# Side-chain changes in a minibinder for a Bacillota nuclease

A tyrosine in a target loop offers both an aromatic face and a hydroxyl at one end of this site, which also spans a helix and an exposed strand edge. The target is a bifunctional nuclease family protein from Bacillota, and the minibinder has 64 residues. All structures and binding effects here, however plausible, are computed and not measured.

Target: MIPVKVKGVGLDLSRNPLLLLIDQEEKMVLPIGIGLNEAQLISFKLGGYFFPRPLTHDLMAAVCGHLGATINKIVVNNVHDGTYYAQIYLEQAEKEIVVDARPSDGVALALASGTPLYITEEVASHSLPFAEVVKENMEDFLDHHDDTDDDLDEDMDSDDFSGGESGGRTLH

Starting binder: RRRRRRGLLNVKNVTVFRDPETGDAFLHVEFEADDDSDTDIEELREAFEDLMVEARDKALRFLQ

Folding the sequences together gives this model.
Amino acid sequence: MIPVKVKGVGLDLSRNPLLLLIDQEEKMVLPIGIGLNEAQLISFKLGGYFFPRPLTHDLMAAVCGHLGATINKIVVNNVHDGTYYAQIYLEQAEKEIVVDARPSDGVALALASGTPLYITEEVASHSLPFAEVVKENMEDFLDHHDDTDDDLDEDMDSDDFSGGESGGRTLH
Amino acid sequence: RRRRRRGLLNVKNVTVFRDPETGDAFLHVEFEADDDSDTDIEELREAFEDLMVEARDKALRFLQ
């Protein structure tokens, strides 16, 4: 098994969200297609955002702990017709329990609980060389300066005053 | 930063990856939080979706 880290989230050019896994030496990148909701949750876990209520995977980790189970590792262990599969390895009362999971849920749980991530050699064979695929960083391509441009975050082609950015966007 | 914040979430960086064999490209998008720690998760989700689309659209113009 090959240890990996979460590089982050991204998109392909058809707007499909991706989970990006990278080896510890940063020699390969594995893009895994995931759902938008899952990409959001992973991105929020990576960014360290504070939420007053536990997110789903924080709750999952807490439930495991209350039942005396330890989350030992998450493994992306298989790929079939472009679909990736993962396994969550638990230990309870000195017994190993293996739970099938989506890679997105396994990764989110790993981020919530500080659990090591791995991929199998077969899954790794679908990865791309990191140094050969990195083209350029695109610094400053988003505008951060102008109030009149803030509606880009809102995507309000109409007059956004239908209330889309009211209340919940007022900064505290 | 000294600039006006655009909302709850900002793009910190975009990296373009290209498969040398197929020419297919994909993006890594890094986000950063505003310094507001009291965030409504639904508003954060909306901002995320909009920023991902914006990053992709700008990256497409860069790649052309």

Each mutant changes the parent, meaning the best binder so far, and is compared with it.

## 1. p.Arg4His and p.Glu54Lys

Binder loop residue Arg4 grazes target Asp150, and helical Glu54 grazes target Leu142. Given both changes, predicted binding stays about level, so the parent stands. The binder shifts, His4 finds no steady partner, and Lys54 still brushes Leu142. Both positions seem peripheral.

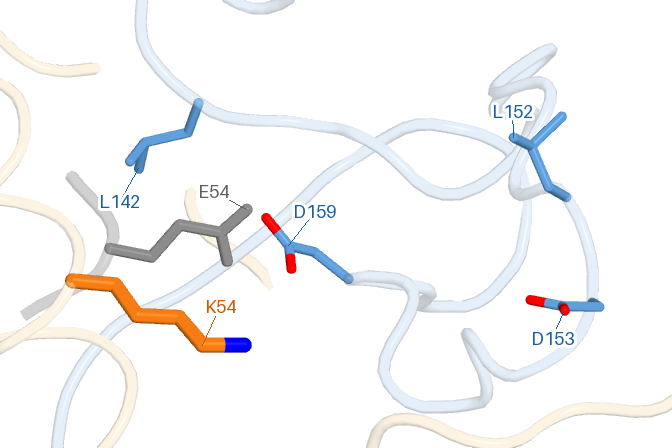
p.Glu54Lys near target Leu142, Leu152 and Asp153, with the old side chain gray, the new one orange and target residues blue. Each close-up shows one of several predicted models, with close polar atoms joined by dashes; the discussion ignores those that don't recur across predictions.

## 2. p.Arg6Asn and p.His28Tyr

Binder loop residue Arg6 brushes target Leu142. His28, on the binder's second strand, hydrogen-bonds to the target's Lys7 backbone and rests against Lys7, Gly8 and Leu20. Following these changes, the binder is predicted to bind more weakly, and both are dropped. Asn6 has no lasting contact, while Tyr28 keeps histidine's partners. The larger ring may force the accompanying shift, but neither change is tested alone.

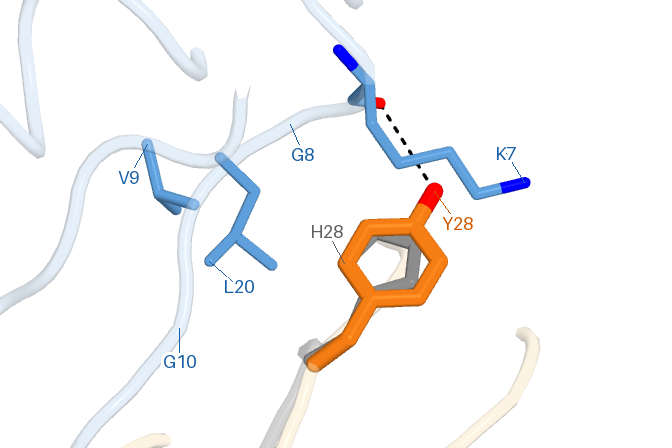
p.His28Tyr beside target Lys7, Gly8 and Leu20.

## 3. p.Asp36Glu and p.Glu46Asp

Neither binder Asp36, in a loop, nor Glu46, in the helix, holds a target contact. With both changes in place, the binder roughly matches the parent in prediction, and the parent stays. The new residues also make no steady contact, so swapping acids here probably matters little.

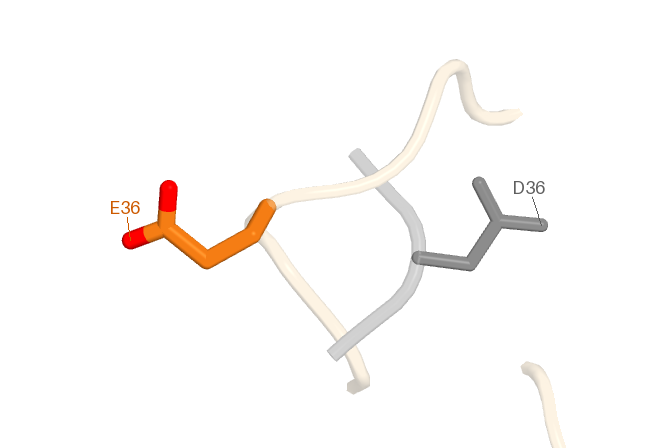
p.Asp36Glu, with the old binder overlaid on the new pose and no target residue near enough to draw.

## 4. p.Arg4Glu

This change reverses the charge of the binder loop arginine that grazes target Asp150. The predicted outcome leaves the complex essentially unchanged, and the parent is retained. Glu4 has no steady partner, suggesting that the fleeting arginine contact contributes little.

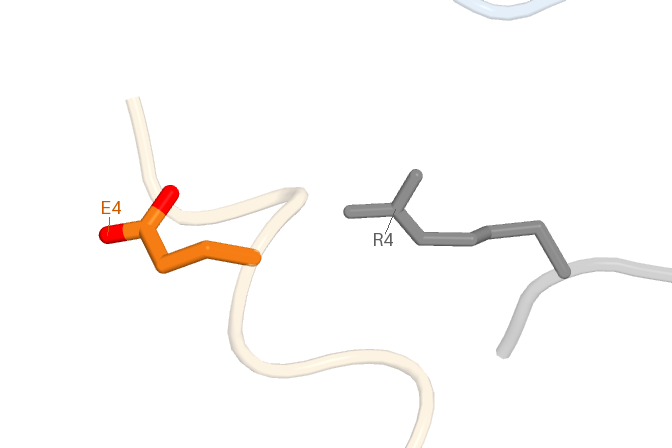
p.Arg4Glu, with the old binder overlaid on the new pose and no target residue in range.

## 5. p.Phe31Met

Phe31, on the binder's second strand, lightly touches target Val9, Ser43 and Tyr49. Prediction places the mutant about level with the parent, which stays. Met31 only skims Tyr49. A flexible hydrophobic chain apparently suffices where the ring is so loosely engaged.

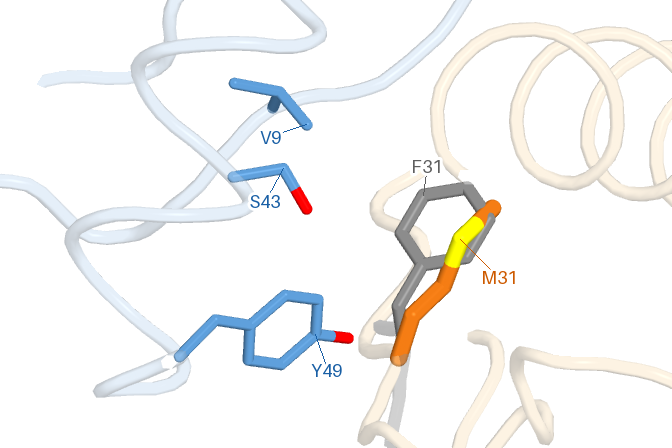
p.Phe31Met near target Val9, Ser43 and Tyr49.

## 6. p.Ala25Asp

Ala25, on the same binder strand, lies against target Leu13. Given this change, predicted binding drops, and the alanine is kept. Asp25 still meets Leu13, but a carboxylate beside leucine probably gives up water without a compensating polar partner.

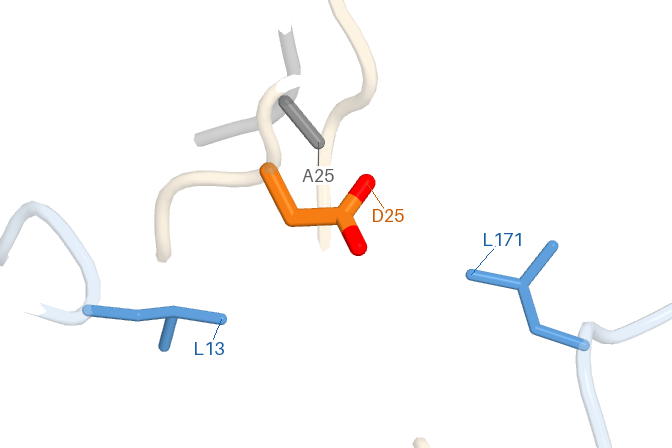
p.Ala25Asp with target Leu13 and Leu171.

## 7. p.Arg56Tyr

Helical binder residue Arg56 lies against target Leu11 and Arg15 and hydrogen-bonds to the Leu13 backbone. Following the change, the binder is predicted to bind more strongly and becomes the parent. Tyr56 preserves these interactions and also packs against Leu13, which binder Leu60 releases. The ring likely covers the leucines better while removing a positive charge beside target Arg15.

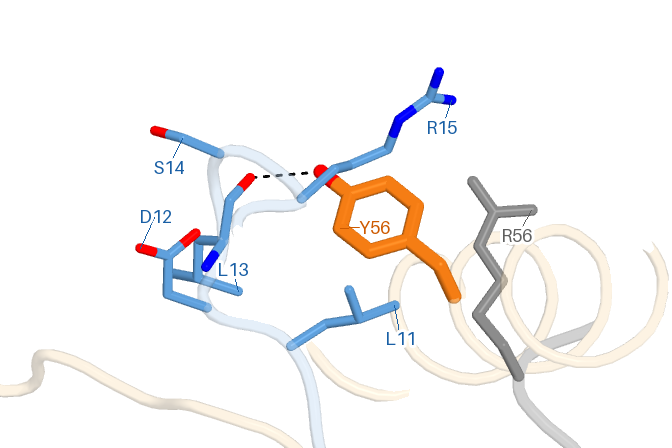
p.Arg56Tyr against target Leu11, Leu13 and Arg15.

## 8. p.Arg18Met and p.Pro20Tyr

Arg18, on the binder's first strand, rests on target Val133, and Pro20, in the following loop, brushes target Pro129. With both changes in place, the binder falls far short of the parent in prediction, and neither is kept. No reliable bound arrangement emerges. Losing proline might loosen the turn between the strands, but the two effects cannot be separated.

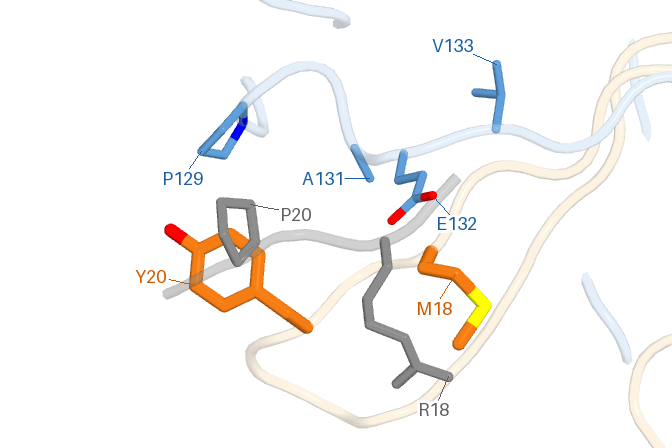
p.Arg18Met and p.Pro20Tyr near target Pro129, Glu132 and Val133.

## 9. p.Arg4Glu and p.Val53Asp

In the current parent, neither binder loop residue Arg4 nor helical Val53 steadily touches the target. The pair is predicted to stabilize the complex, and both changes carry forward. Glu4 remains unengaged, while Asp53 forms a salt bridge with target Arg15. Since p.Arg4Glu alone makes little difference in mutant 4, on an earlier parent, this bridge is the likely source of the gain.

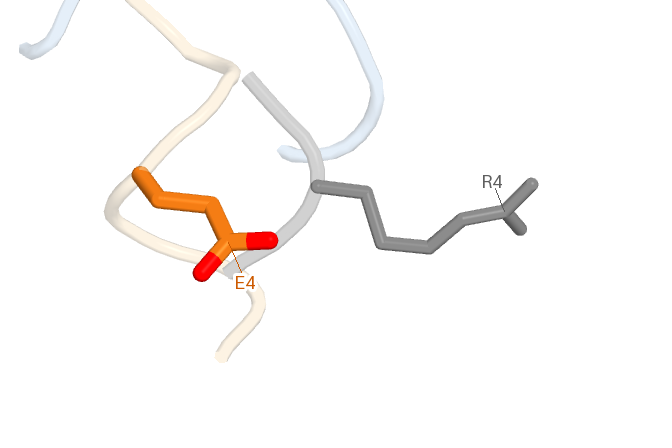
p.Arg4Glu, with the old binder overlaid on the new pose and no target residue close enough to show.

## 10. p.Asn13Arg and p.Thr15Arg

On the binder's first strand, Asn13 contacts target Lys135 and Thr15 contacts target Glu132. Prediction places this mutant below the parent, which stands. Binder Arg13 merely grazes target Asn137, and binder Arg15 sits near the positively charged target Lys7. Repulsion may drive the accompanying shift, in which binder Val16 loses its backbone hydrogen bond to target Val134.

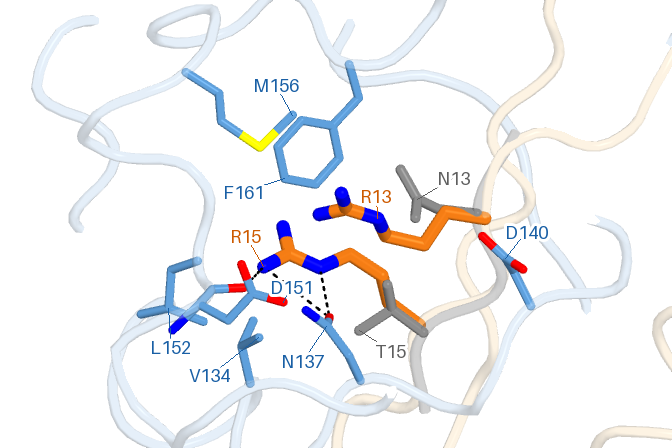
p.Thr15Arg and p.Asn13Arg near target Val134, Asn137 and Asp140, with the old binder overlaid on the new pose.

## 11. p.Asn13Arg

Binder Asn13, which rests on target Lys135, now changes alone. Predicted binding stays about level, and the parent remains. Arg13 just reaches target Glu136. This tolerance points to p.Thr15Arg, alone or in combination, as the liability in mutant 10.

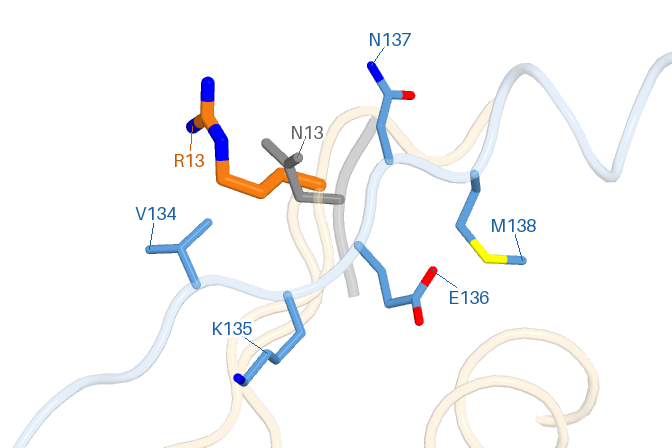
p.Asn13Arg beside target Lys135, Glu136 and Asn137.

## 12. p.Arg1Ser

The binder's N-terminal Arg1 has no steady target partner. Following the change, the binder is predicted to bind about as strongly as before, so the parent stays. The pose moves, and Ser1 skims target Leu152 and Asp153, probably too lightly to matter.

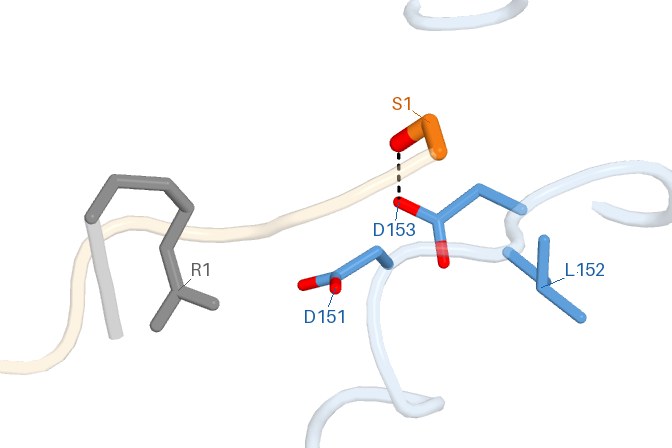
p.Arg1Ser near target Leu152 and Asp153, with the old binder overlaid on the new pose.

## 13. p.Arg45Tyr and p.Phe48Ile

In the binder helix, Arg45 hydrogen-bonds to target Gln40 and packs against it and Phe44. Binder Phe48 nestles among target Val9, Leu36, Ala39, Gln40, Ser43 and Phe44. With both changes in place, the binder is predicted to underperform the parent by a wide margin, and both are dropped. Tyr45 keeps the packing and backbone hydrogen bond but loses arginine's additional bond to Gln40. Ile48 reaches only Gln40 and Phe44. An underfilled pocket is a plausible cause, although neither change is isolated.

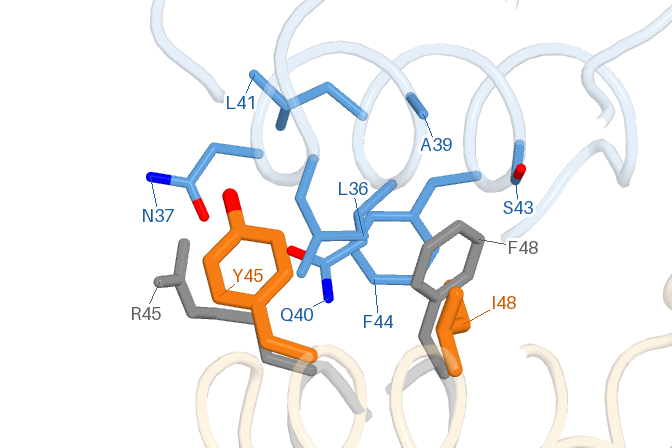
p.Phe48Ile and p.Arg45Tyr facing target Leu36, Gln40, Ser43 and Phe44.

## 14. p.Asp34Ser

Binder loop residue Asp34 only brushes target Tyr49. The computed outcome is a more stable complex, and this mutant becomes the parent. Ser34 settles against Tyr49, whose ring may accept a small neutral neighbor more readily than a carboxylate. The binder also shifts and loses contacts with target Val133 and Glu136, so the local gain may not be the whole explanation.

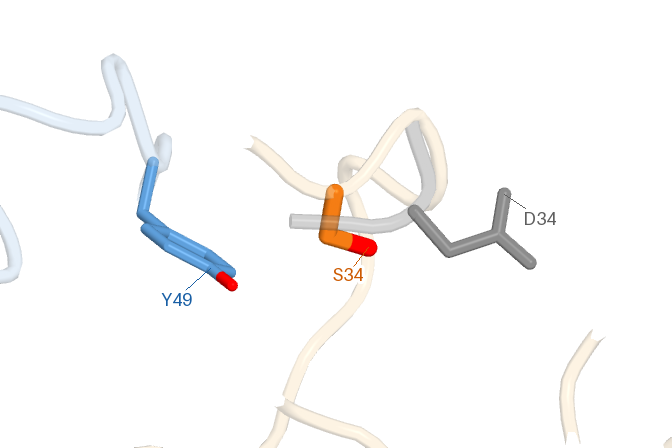
p.Asp34Ser beside target Tyr49, with the old binder overlaid on the new pose.

## 15. p.Leu63Tyr

Leu63, near the end of the binder helix, packs against target Leu13. Prediction places the mutant below the parent, so leucine stays. Tyr63 makes no lasting contact. The longer, stiffer side chain probably fits poorly here, even though tyrosine suits the same target leucine from binder position 56.

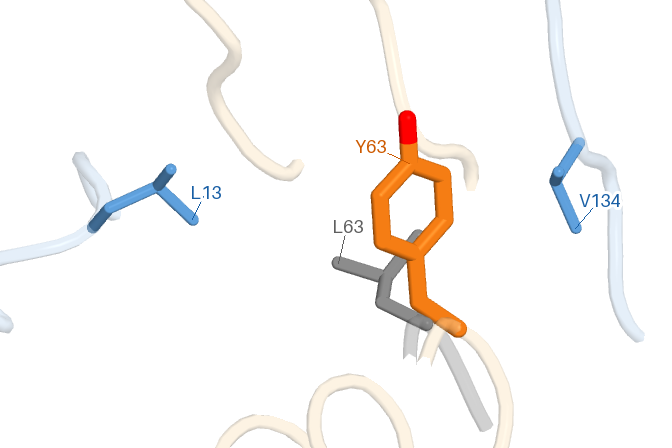
p.Leu63Tyr near target Leu13 and Val134.

## 16. p.Phe48Lys

Binder Phe48 fills the largely hydrophobic pocket between target Val9 and the helix bearing Leu36 and Phe44. Given this change, predicted binding drops sharply, and the parent stands. No dependable pose emerges. Lysine would likely bury an unpaired charge while giving up the ring's broad packing.

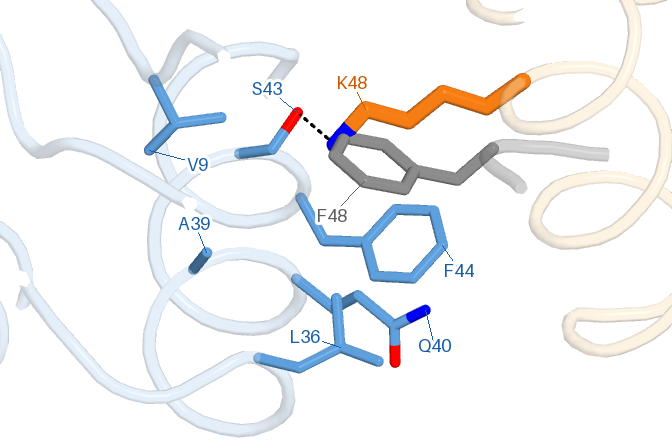
p.Phe48Lys with target Val9, Leu36, Ala39, Gln40, Ser43 and Phe44.

## The resulting binder

Mutant 14 is the best overall, carrying p.Arg4Glu, p.Asp34Ser, p.Val53Asp and p.Arg56Tyr. It is predicted to bind far better than the starting design, with a confidently modelled interface.

Final binder: RRRERRGLLNVKNVTVFRDPETGDAFLHVEFEASDDSDTDIEELREAFEDLMDEAYDKALRFLQ

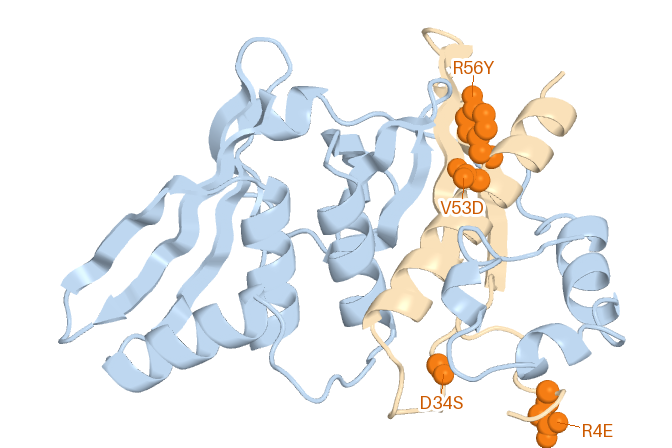
The final complex, with the target pale blue, the binder pale orange and side chains that differ from the start as orange spheres.

## What this target wants

The predictions favor phenylalanine at binder position 48, filling the pocket between target Val9 and the neighboring helix, with Arg45 hydrogen-bonding to target Gln40. Around target Leu11, Leu13 and Arg15, they favor binder Tyr56 for aromatic packing, Asp53 for a salt bridge, and nonpolar Ala25 and Leu63. Beside target Tyr49, they prefer small, neutral Ser34.

In the modelled complex, binder Leu27 and Val29 pair through their backbones with target Leu11 and Val9, and binder Val16 pairs with target Val134. Binder Phe26 and Leu44 add hydrophobic packing, although none of these positions is varied.

The predictions disfavor lysine at binder position 48, aspartate at 25, tyrosine at 63 and, probably, arginine at 15 near target Lys7. They also caution against the paired changes tried at binder positions 6 and 28, 18 and 20, and 45 and 48, where individual contributions remain unresolved.